The target is the bacterial protein uL18, a component of the large ribosomal subunit. The site is the face of a beta sheet, together with the loops and helices along its edges.

Target sequence: MALNKQQRDNKRKSRNRYSLKKHNSSKPRLSVYRSNQHIYAQIIDDINGKTLCAASTMDKEFKKKQSFGGNITAAQEIGSIIAKIASDSGVIDVVFDRGAYLYHGRVKALAEAARGNGLKF

The starting design is a 73-residue minibinder that lays two helices across this face: HEEEEEEKEYRRIKVRLKNFLNILIAILRDFLEKVKKRPGSGGPSKKELKDFIQDFIEIFEQFLDRMYYRFFQ

Computed backbone of the complex, before any changes:
């Protein structure tokens, strides 16, 4: 018997948090923050304490092309942008850090666009 | 060995705080630009204030989750 939607979502959230806790890696982290209106992506080198790459819907370059940063399309664009900046900087292998949020919606769209543009995670 | 591990941990905390603060600064600048473009009075609209507070809360909660997660690894 399948769990109802609420129970499946709760189990998935718990598993996602556990998986993130186990990633104690030397690879850079693709870190994603989001709000109702915006999405922010950063690639962070925790060993050296540096942000290697950053892109967000607050960037002037993004705003020239799109007015709203809170949708799937904006997340896809940010995923493409961060992946291209990373490639130019020689960063390819990363660990995806979505915090405690589920892998769906805007977070999933960003991740899949980043993979489609060359990031491995 | 303990001093090296402590320094790495301090570096991780500093980077996460810096990243969080950079996002907050971006949210604040965007809010201030919206308020500056309003003709007449200098006050924000109710919607602009709500959106600002909501953005701040969402980003702050995500920062806390990431800091909290580190302490329980």
């Amino acid at each position: 018997m399948a769990l109802n939607k609420q129970q499946r979502d709760n189990k998935r959230k718990s598993r996602n948090r556990y998986s993130l806790k186990k990633h104690n890696s030397s690879k850079p982290r693709l870190s994603v923050y989001r709000s109702n209106q915006h999405i922010y992506a950063q690639i962070i080198d925790d060993i050296n304490g540096k942000t290697l790459c950053a892109a967000s819907t607050m960037d002037k370059e993004f705003k020239k092309k799109q007015s709203f940063g809170g949708n799937i399309t904006a997340a896809q664009e940010i995923g493409s942008i961060i992946a291209k900046i990373a490639s130019d900087s020689g960063v390819i292998d990363v660990v995806f850090d979505r915090g405690a949020y589920l892998y769906h919606g805007r977070v999933k769209a960003l991740a899949e666009a980043a993979r489609g543009n060359g990031l491995k995670f | 060995h303990e001093e090296e591990e402590e320094e790495k941990e301090y570096r991780r905390i500093k980077v996460r705080l810096k990243n969080f603060l950079n996002i907050l600064i971006a949210i604040l600048r965007d809010f201030l630009e919206k308020v500056k473009k309003r003709p007449g009075s200098g006050g924000p609209s109710k919607k602009e204030l709500k959106d600002f507070i909501q953005d701040f809360i969402e980003i702050f909660e995500q920062f806390l989750d990431r800091m909290y997660y580190r302490f329980f690894q």

All structures and binding changes described here are computed predictions, and none has been observed experimentally. Each step makes one or more substitutions in the running best, initially the starting design, and is compared with it.

Step 1 changes binder Asn19 to Ser, Gln62 to Lys and Tyr69 to Ile. On the target, Asn19 hydrogen-bonds to Gln42 and Thr51, Gln62 lies against Tyr33 and Tyr101 while bonding to the Arg34 backbone, and Tyr69 holds Lys21. Predicted binding is about the same, so the starting design stays. Ser19 still bonds to Gln42, Lys62 keeps both tyrosines but loses the backbone bond, and Ile69 has no steady partner. The lost contacts may be minor, or offset by new ones elsewhere.

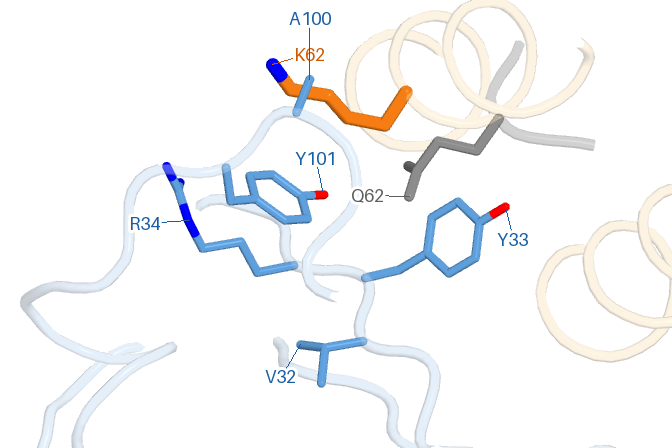
Gln62 to Lys near target Tyr33, Arg34 and Tyr101, with the old side chain gray, the new one orange and target residues blue. Each close-up shows one of several predicted models, with close polar atoms joined by dashes; the text goes by what most predictions agree on, which may be fewer bonds.

Step 2 changes Arg11 to Ala, removing a side chain that bonds to the backbone of target Ile47 and rests against Asn48. The model predicts no real difference, and the substitution is dropped. Ala11 makes no lasting contact, which suggests that the arginine contributes little.

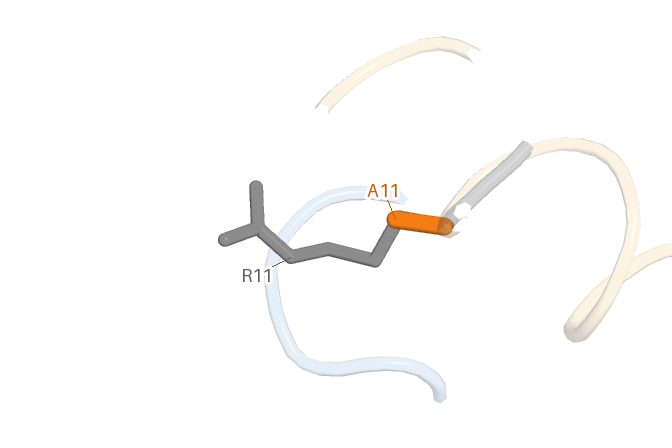
Arg11 to Ala, with the old binder laid onto the new pose and no target residue close enough to draw.

Step 3 combines Gln54 to His, Gln62 to Tyr and Phe72 to Tyr. Gln54 bonds to target Asn36, Gln62 meets the two tyrosines and Arg34, and Phe72 only grazes Lys21. The result is a predicted loss, and the variant is set aside. It cannot be placed reliably on the target, so no contacts explain the result. A ring at 62 might crowd the target's tyrosines, but any of the three could be responsible.

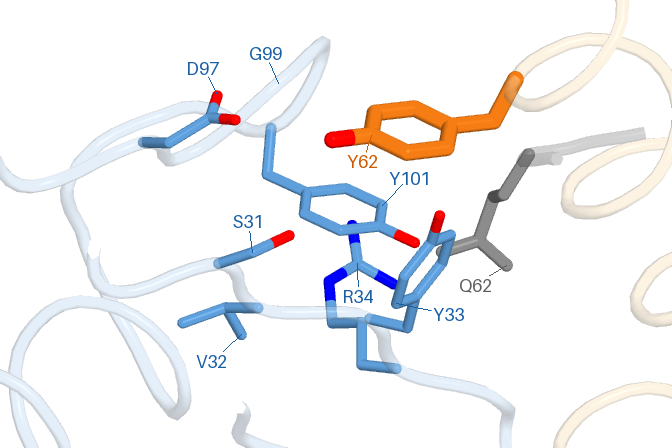
Gln62 to Tyr, with target Tyr33, Arg34, Asp97 and Tyr101.

Step 4 changes Glu58 to Met in the second helix, where the glutamate lies against target Ser35 and bonds to the Asn36 backbone. Predicted binding holds level, leaving the running best in place. Met58 keeps only the Ser35 contact, so the glutamate's hydrogen bond appears dispensable.

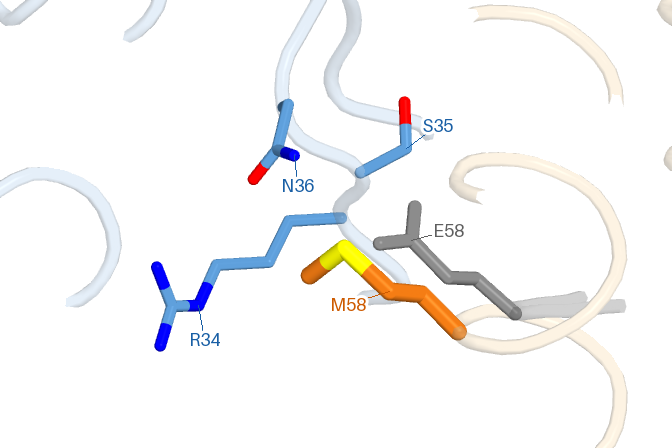
Glu58 to Met beside target Arg34, Ser35 and Asn36.

Step 5 changes Glu58 to Lys, reversing the charge beside target Ser35 and Asn36. This variant is expected to bind about as well and is not kept. Lys58 also touches only Ser35. The sign of the charge here seems to matter little.

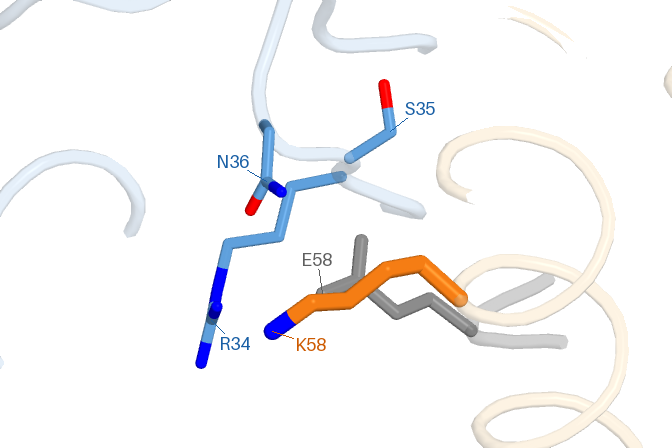
Glu58 to Lys beside target Arg34, Ser35 and Asn36.

Step 6 pairs Ile27 to Ala with Gln62 to Phe. Ile27 brushes target Tyr40 and Met58, and Gln62 sits against Tyr33 and Tyr101. The pair is predicted to bind worse and is dropped. Its placement is too uncertain to read contacts from. An aromatic residue at 62 again accompanies a loss, though trimming Ile27 could equally remove useful hydrophobic support.

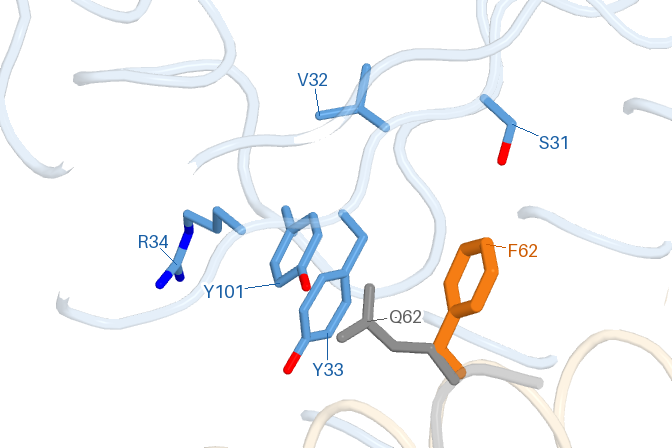
Gln62 to Phe, with target Tyr33, Arg34 and Tyr101.

Step 7 changes Ile23 to Ala and Glu58 to Leu. Ile23 covers target Tyr33 and Tyr40, while Glu58 meets Ser35 and Asn36. The variant is expected to be a weaker binder and goes no further. No dependable pose emerges. Since position 58 accepts methionine and lysine, the likelier cause is the gap that alanine would leave over the aromatic rings, although it is not tested alone.

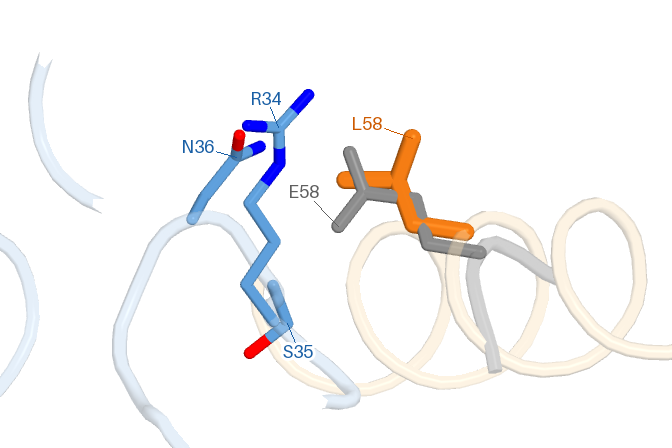
Glu58 to Leu beside target Arg34, Ser35 and Asn36.

Step 8 changes Arg11 to Asp and Asp30 to Arg. Arg11 reaches target Ile47 and Asn48, and Asp30 lies against Met58 and forms a salt bridge with Lys63. A predicted loss follows, and neither is retained. The model cannot settle on an arrangement, but both substitutions plausibly bring like charges together: Arg30 with target Lys63, and Asp11 with target Asp46.

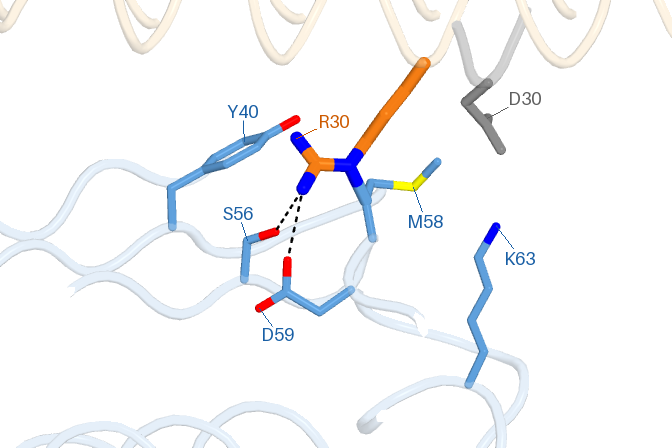
Asp30 to Arg, with target Tyr40, Met58, Asp59 and Lys63.

Step 9 changes Tyr69 to Arg, replacing a ring that rests on target Lys21 and bonds to its backbone. Predicted binding is essentially unchanged, and the starting design remains the running best. Arg69 merely skims Gly99. As in step 1, the Lys21 contact seems expendable.

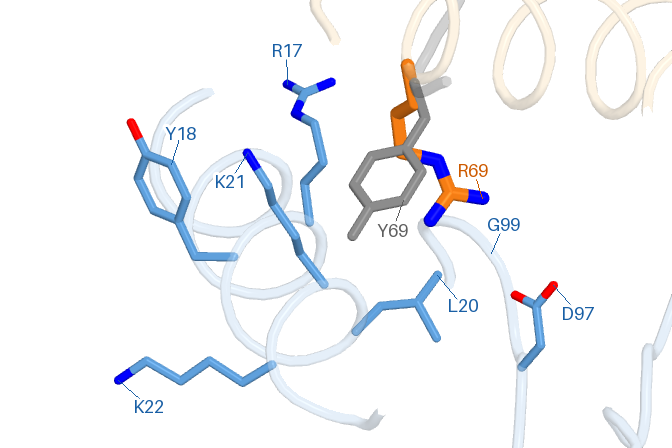
Tyr69 to Arg, with target Arg17, Lys21 and Gly99.

Step 10 changes Arg11 to His and Ala26 to Met, both in the first helix. Arg11 bonds to the target's Ile47 backbone, and Ala26 touches its Met58. The pair gives a predicted gain and becomes the running best. His11 bonds to the backbones of both Asp46 and Ile47, Met26 reaches Tyr40, and binder Asn22 picks up Gln42 and Thr51. A better fit to the loop and fuller coverage of an exposed ring could both help, and their effects cannot be separated.

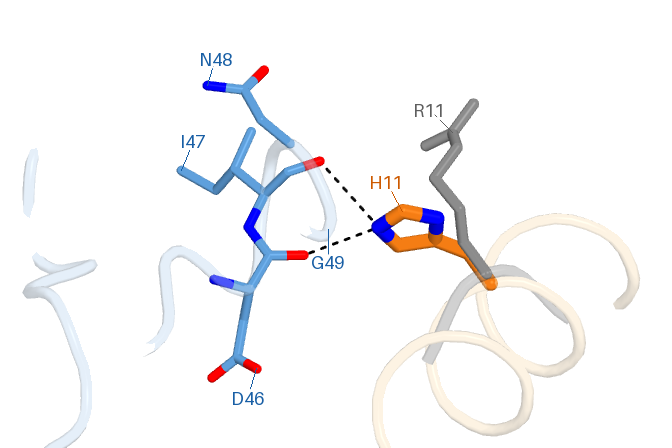
Arg11 to His by target Asp46, Ile47 and Asn48, with the old binder laid onto the new pose.

Step 11 changes Glu33 to Lys and Glu58 to Ala. Glu33 has no steady target partner, and Glu58 still meets Ser35 and Asn36. The prediction is a tie, so neither is adopted. Lys33 stays unengaged and Ala58 keeps the Ser35 contact. Binder Asn22 loses its new bonds, suggesting that they are not essential.

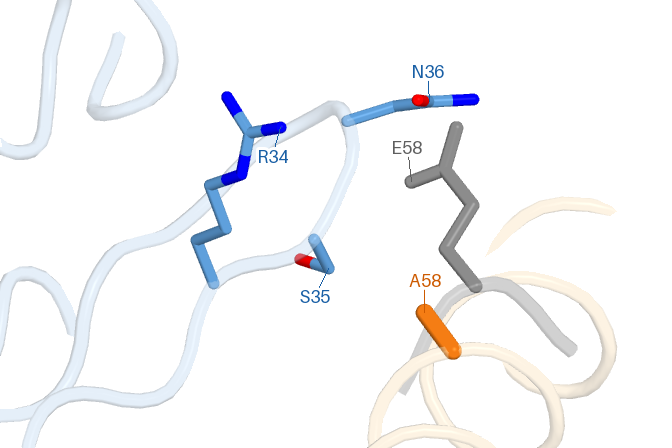
Glu58 to Ala beside target Arg34, Ser35 and Asn36.

Step 12 changes Glu58 to Gln, exchanging the acid beside target Ser35 and Asn36 for an amide of similar size. This design is predicted to bind better and takes over as the running best. Gln58 preserves the glutamate's contacts and adds a hydrogen bond to the Asn36 side chain. Methionine, lysine and alanine brought no gain, so the benefit probably comes from the amide, which can both donate and accept hydrogen bonds, rather than from removing the negative charge.

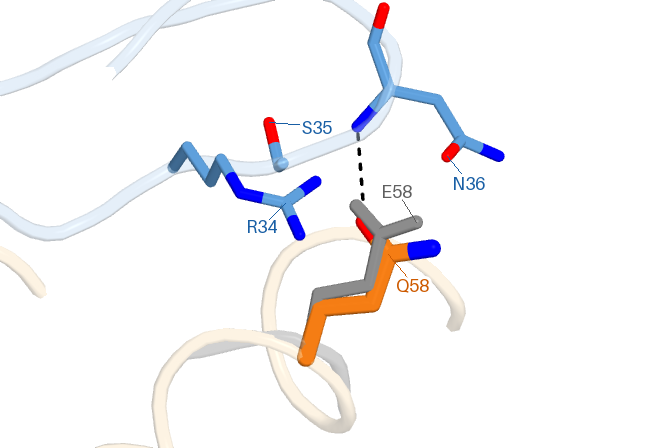
Glu58 to Gln by target Arg34, Ser35 and Asn36, with the old binder laid onto the new pose.

Step 13 changes Asp30 to Tyr, at the position that touches target Met58 and pairs with Lys63. The variant is expected to be a weaker binder and is discarded. Tyr30 lies against His38 and Met58, but the salt bridge is gone. The added surface apparently cannot replace the charge pair, a reading consistent with step 8.

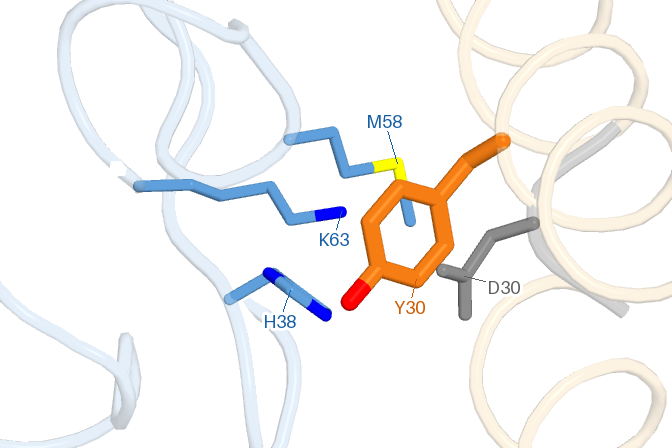
Asp30 to Tyr, with target His38, Met58 and Lys63.

Step 14 combines Arg16 to Lys, Asp55 to Pro and Arg70 to Glu. Arg16 and Arg70 sit near the like charges of target Arg29 and Arg17, respectively, and Asp55 bonds to Ser35. The predicted loss is large, and all three are dropped. With no trustworthy pose, the cause is uncertain. Proline is the main suspect, since it would remove the bond to Ser35 and disrupt the second helix.

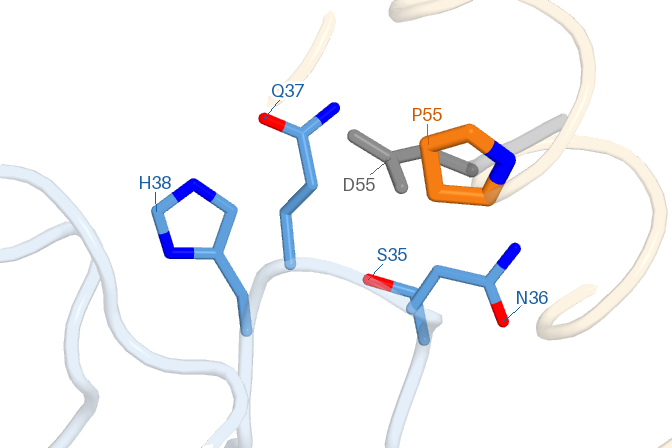
Asp55 to Pro near target Ser35, Asn36 and Gln37, with the variant laid onto the earlier design's pose.

Step 15 changes Phe63 to Val, where the ring makes only glancing contact with target Tyr33. The variant is predicted to bind far worse and is not kept. Val63 still grazes Tyr33, but the binder shifts, and His11 and Lys18 lose their bonds to the backbone of the target's Asp46–Gly49 stretch. The local contact does not explain so large a change. Phenylalanine's bulk may brace the helices in position, and valine is also a poor helix former.

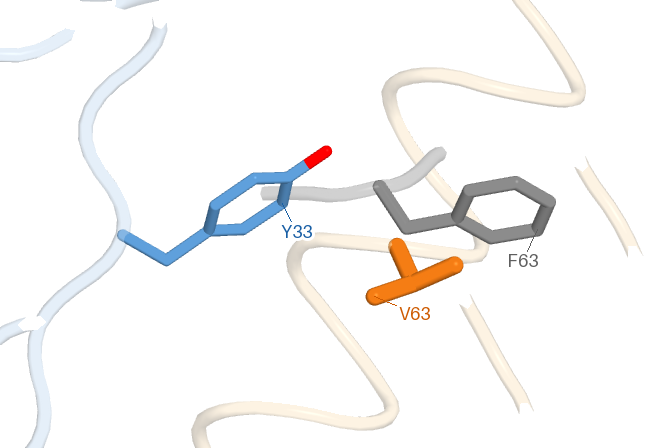
Phe63 to Val beside target Tyr33.

Step 16 changes Arg16 to Met and Lys18 to Ile. Arg16 is close to target Arg29, and Lys18 bonds to the Gly49 backbone. A large predicted loss leaves the running best as it is. The binder has no reliable placement, so blame cannot be assigned. Isoleucine cannot make the lysine's hydrogen bond, and Arg16 may be more useful than its positive neighbor suggests.

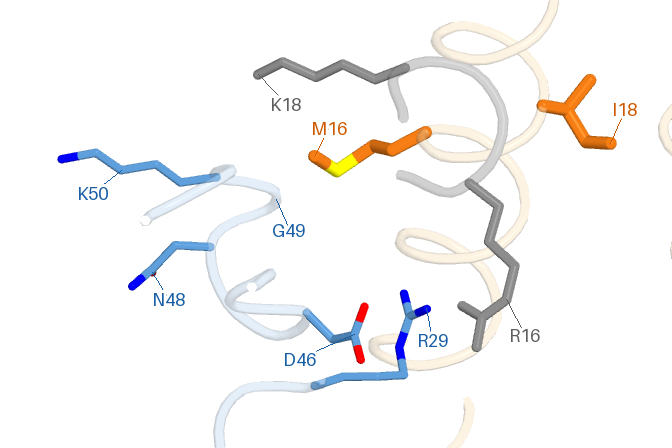
Arg16 to Met and Lys18 to Ile near target Arg29, Asp46 and Gly49, with the variant laid onto the earlier design's pose.

Step 17 changes Gln62 to Ser and Phe63 to Trp. Gln62 meets target Tyr33 and the Arg34 backbone, while Phe63 skims Tyr33. Predicted binding is comparable, and the pair is not adopted. Ser62 touches Tyr33 and bonds to Tyr101, and Trp63 sits more fully against Tyr33. This fits a need for bulk at 63, although the substitutions could be offsetting each other.

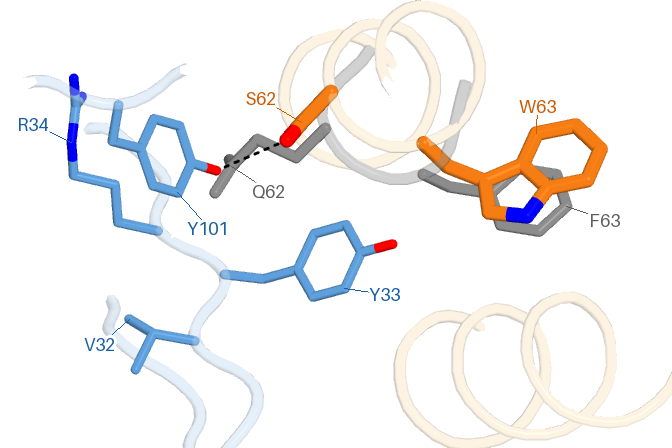
Gln62 to Ser and Phe63 to Trp, with target Tyr33, Arg34 and Tyr101.

Step 18 combines Val15 to Ile, Asp51 to Asn and Arg66 to Asn. Val15 touches target Gly49, and Asp51 bonds to Gln37. Arg66 lies against Tyr33, bonds to the Val32 backbone and forms a salt bridge with Asp97. The variant is expected to be a stronger binder and becomes the running best. Ile15 extends to Asp46, Asn51 touches Gln37 without the hydrogen bond, and Asn66 bonds to the Ala100 backbone. The binder shifts, with Arg16 taking over the Asp97 salt bridge and Phe63 settling onto Tyr33. This reseating may underlie the gain, but no single substitution can be credited.

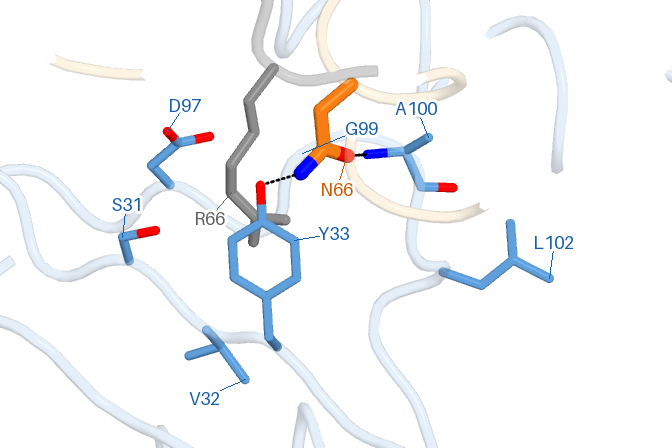
Arg66 to Asn, with target Val32, Tyr33, Asp97 and Ala100.

Step 19 changes Gln58 to His and Phe72 to Tyr. Gln58 lies against target Ser35 and bonds to both the backbone and side chain of Asn36, while Phe72 has no steady partner. The predicted loss is large, and the pair is dropped. His58 retains only Ser35, Tyr72 remains unengaged, and binder Met26 loses target Met58. Losing Asn36 probably contributes, but earlier variants lacked those bonds at little cost, so it may not be the whole explanation. Tyr72, also present in step 3, cannot be excluded.

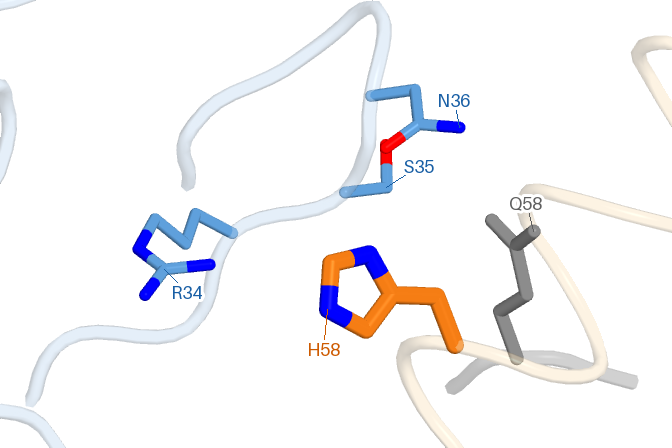
Gln58 to His beside target Arg34, Ser35 and Asn36.

The overall best is the design from step 18, carrying Arg11 to His, Val15 to Ile, Ala26 to Met, Asp51 to Asn, Glu58 to Gln and Arg66 to Asn. It is predicted to bind far better than the starting design, and its interface is modelled with confidence.

Final sequence: HEEEEEEKEYHRIKIRLKNFLNILIMILRDFLEKVKKRPGSGGPSKKELKNFIQDFIQIFEQFLDNMYYRFFQ

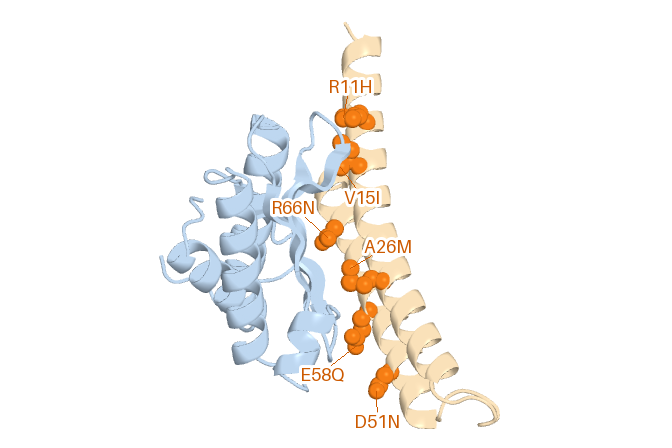
The final complex, with the target pale blue, the binder pale orange and side chains that differ from the start as orange spheres.

The predictions favor a hydrophobic center over target Tyr33, Tyr40 and Met58, supplied by binder Ile23, Met26, Ile27 and Ile59, with a large aromatic residue at 63. Around it they favor an acid at 30 facing target Lys63, and glutamine at 58 for target Asn36. The best design also bonds to the target backbone through His11, Lys18 and Asn66, to Ser35 through Asp55, and to Asp97 through Arg16, although none of these is shown alone to be necessary. Binder position 69 appears permissive, and 62 accepts several polar side chains.

The clearest substitutions to avoid, each predicted to weaken binding on its own, are valine at 63 and tyrosine in place of the acid at 30. On evidence from combined substitutions only, the predictions also discourage alanine at 23 or 27, aromatic rings at 62, histidine at 58, proline at 55, and hydrophobic replacements for Arg16 and Lys18 together.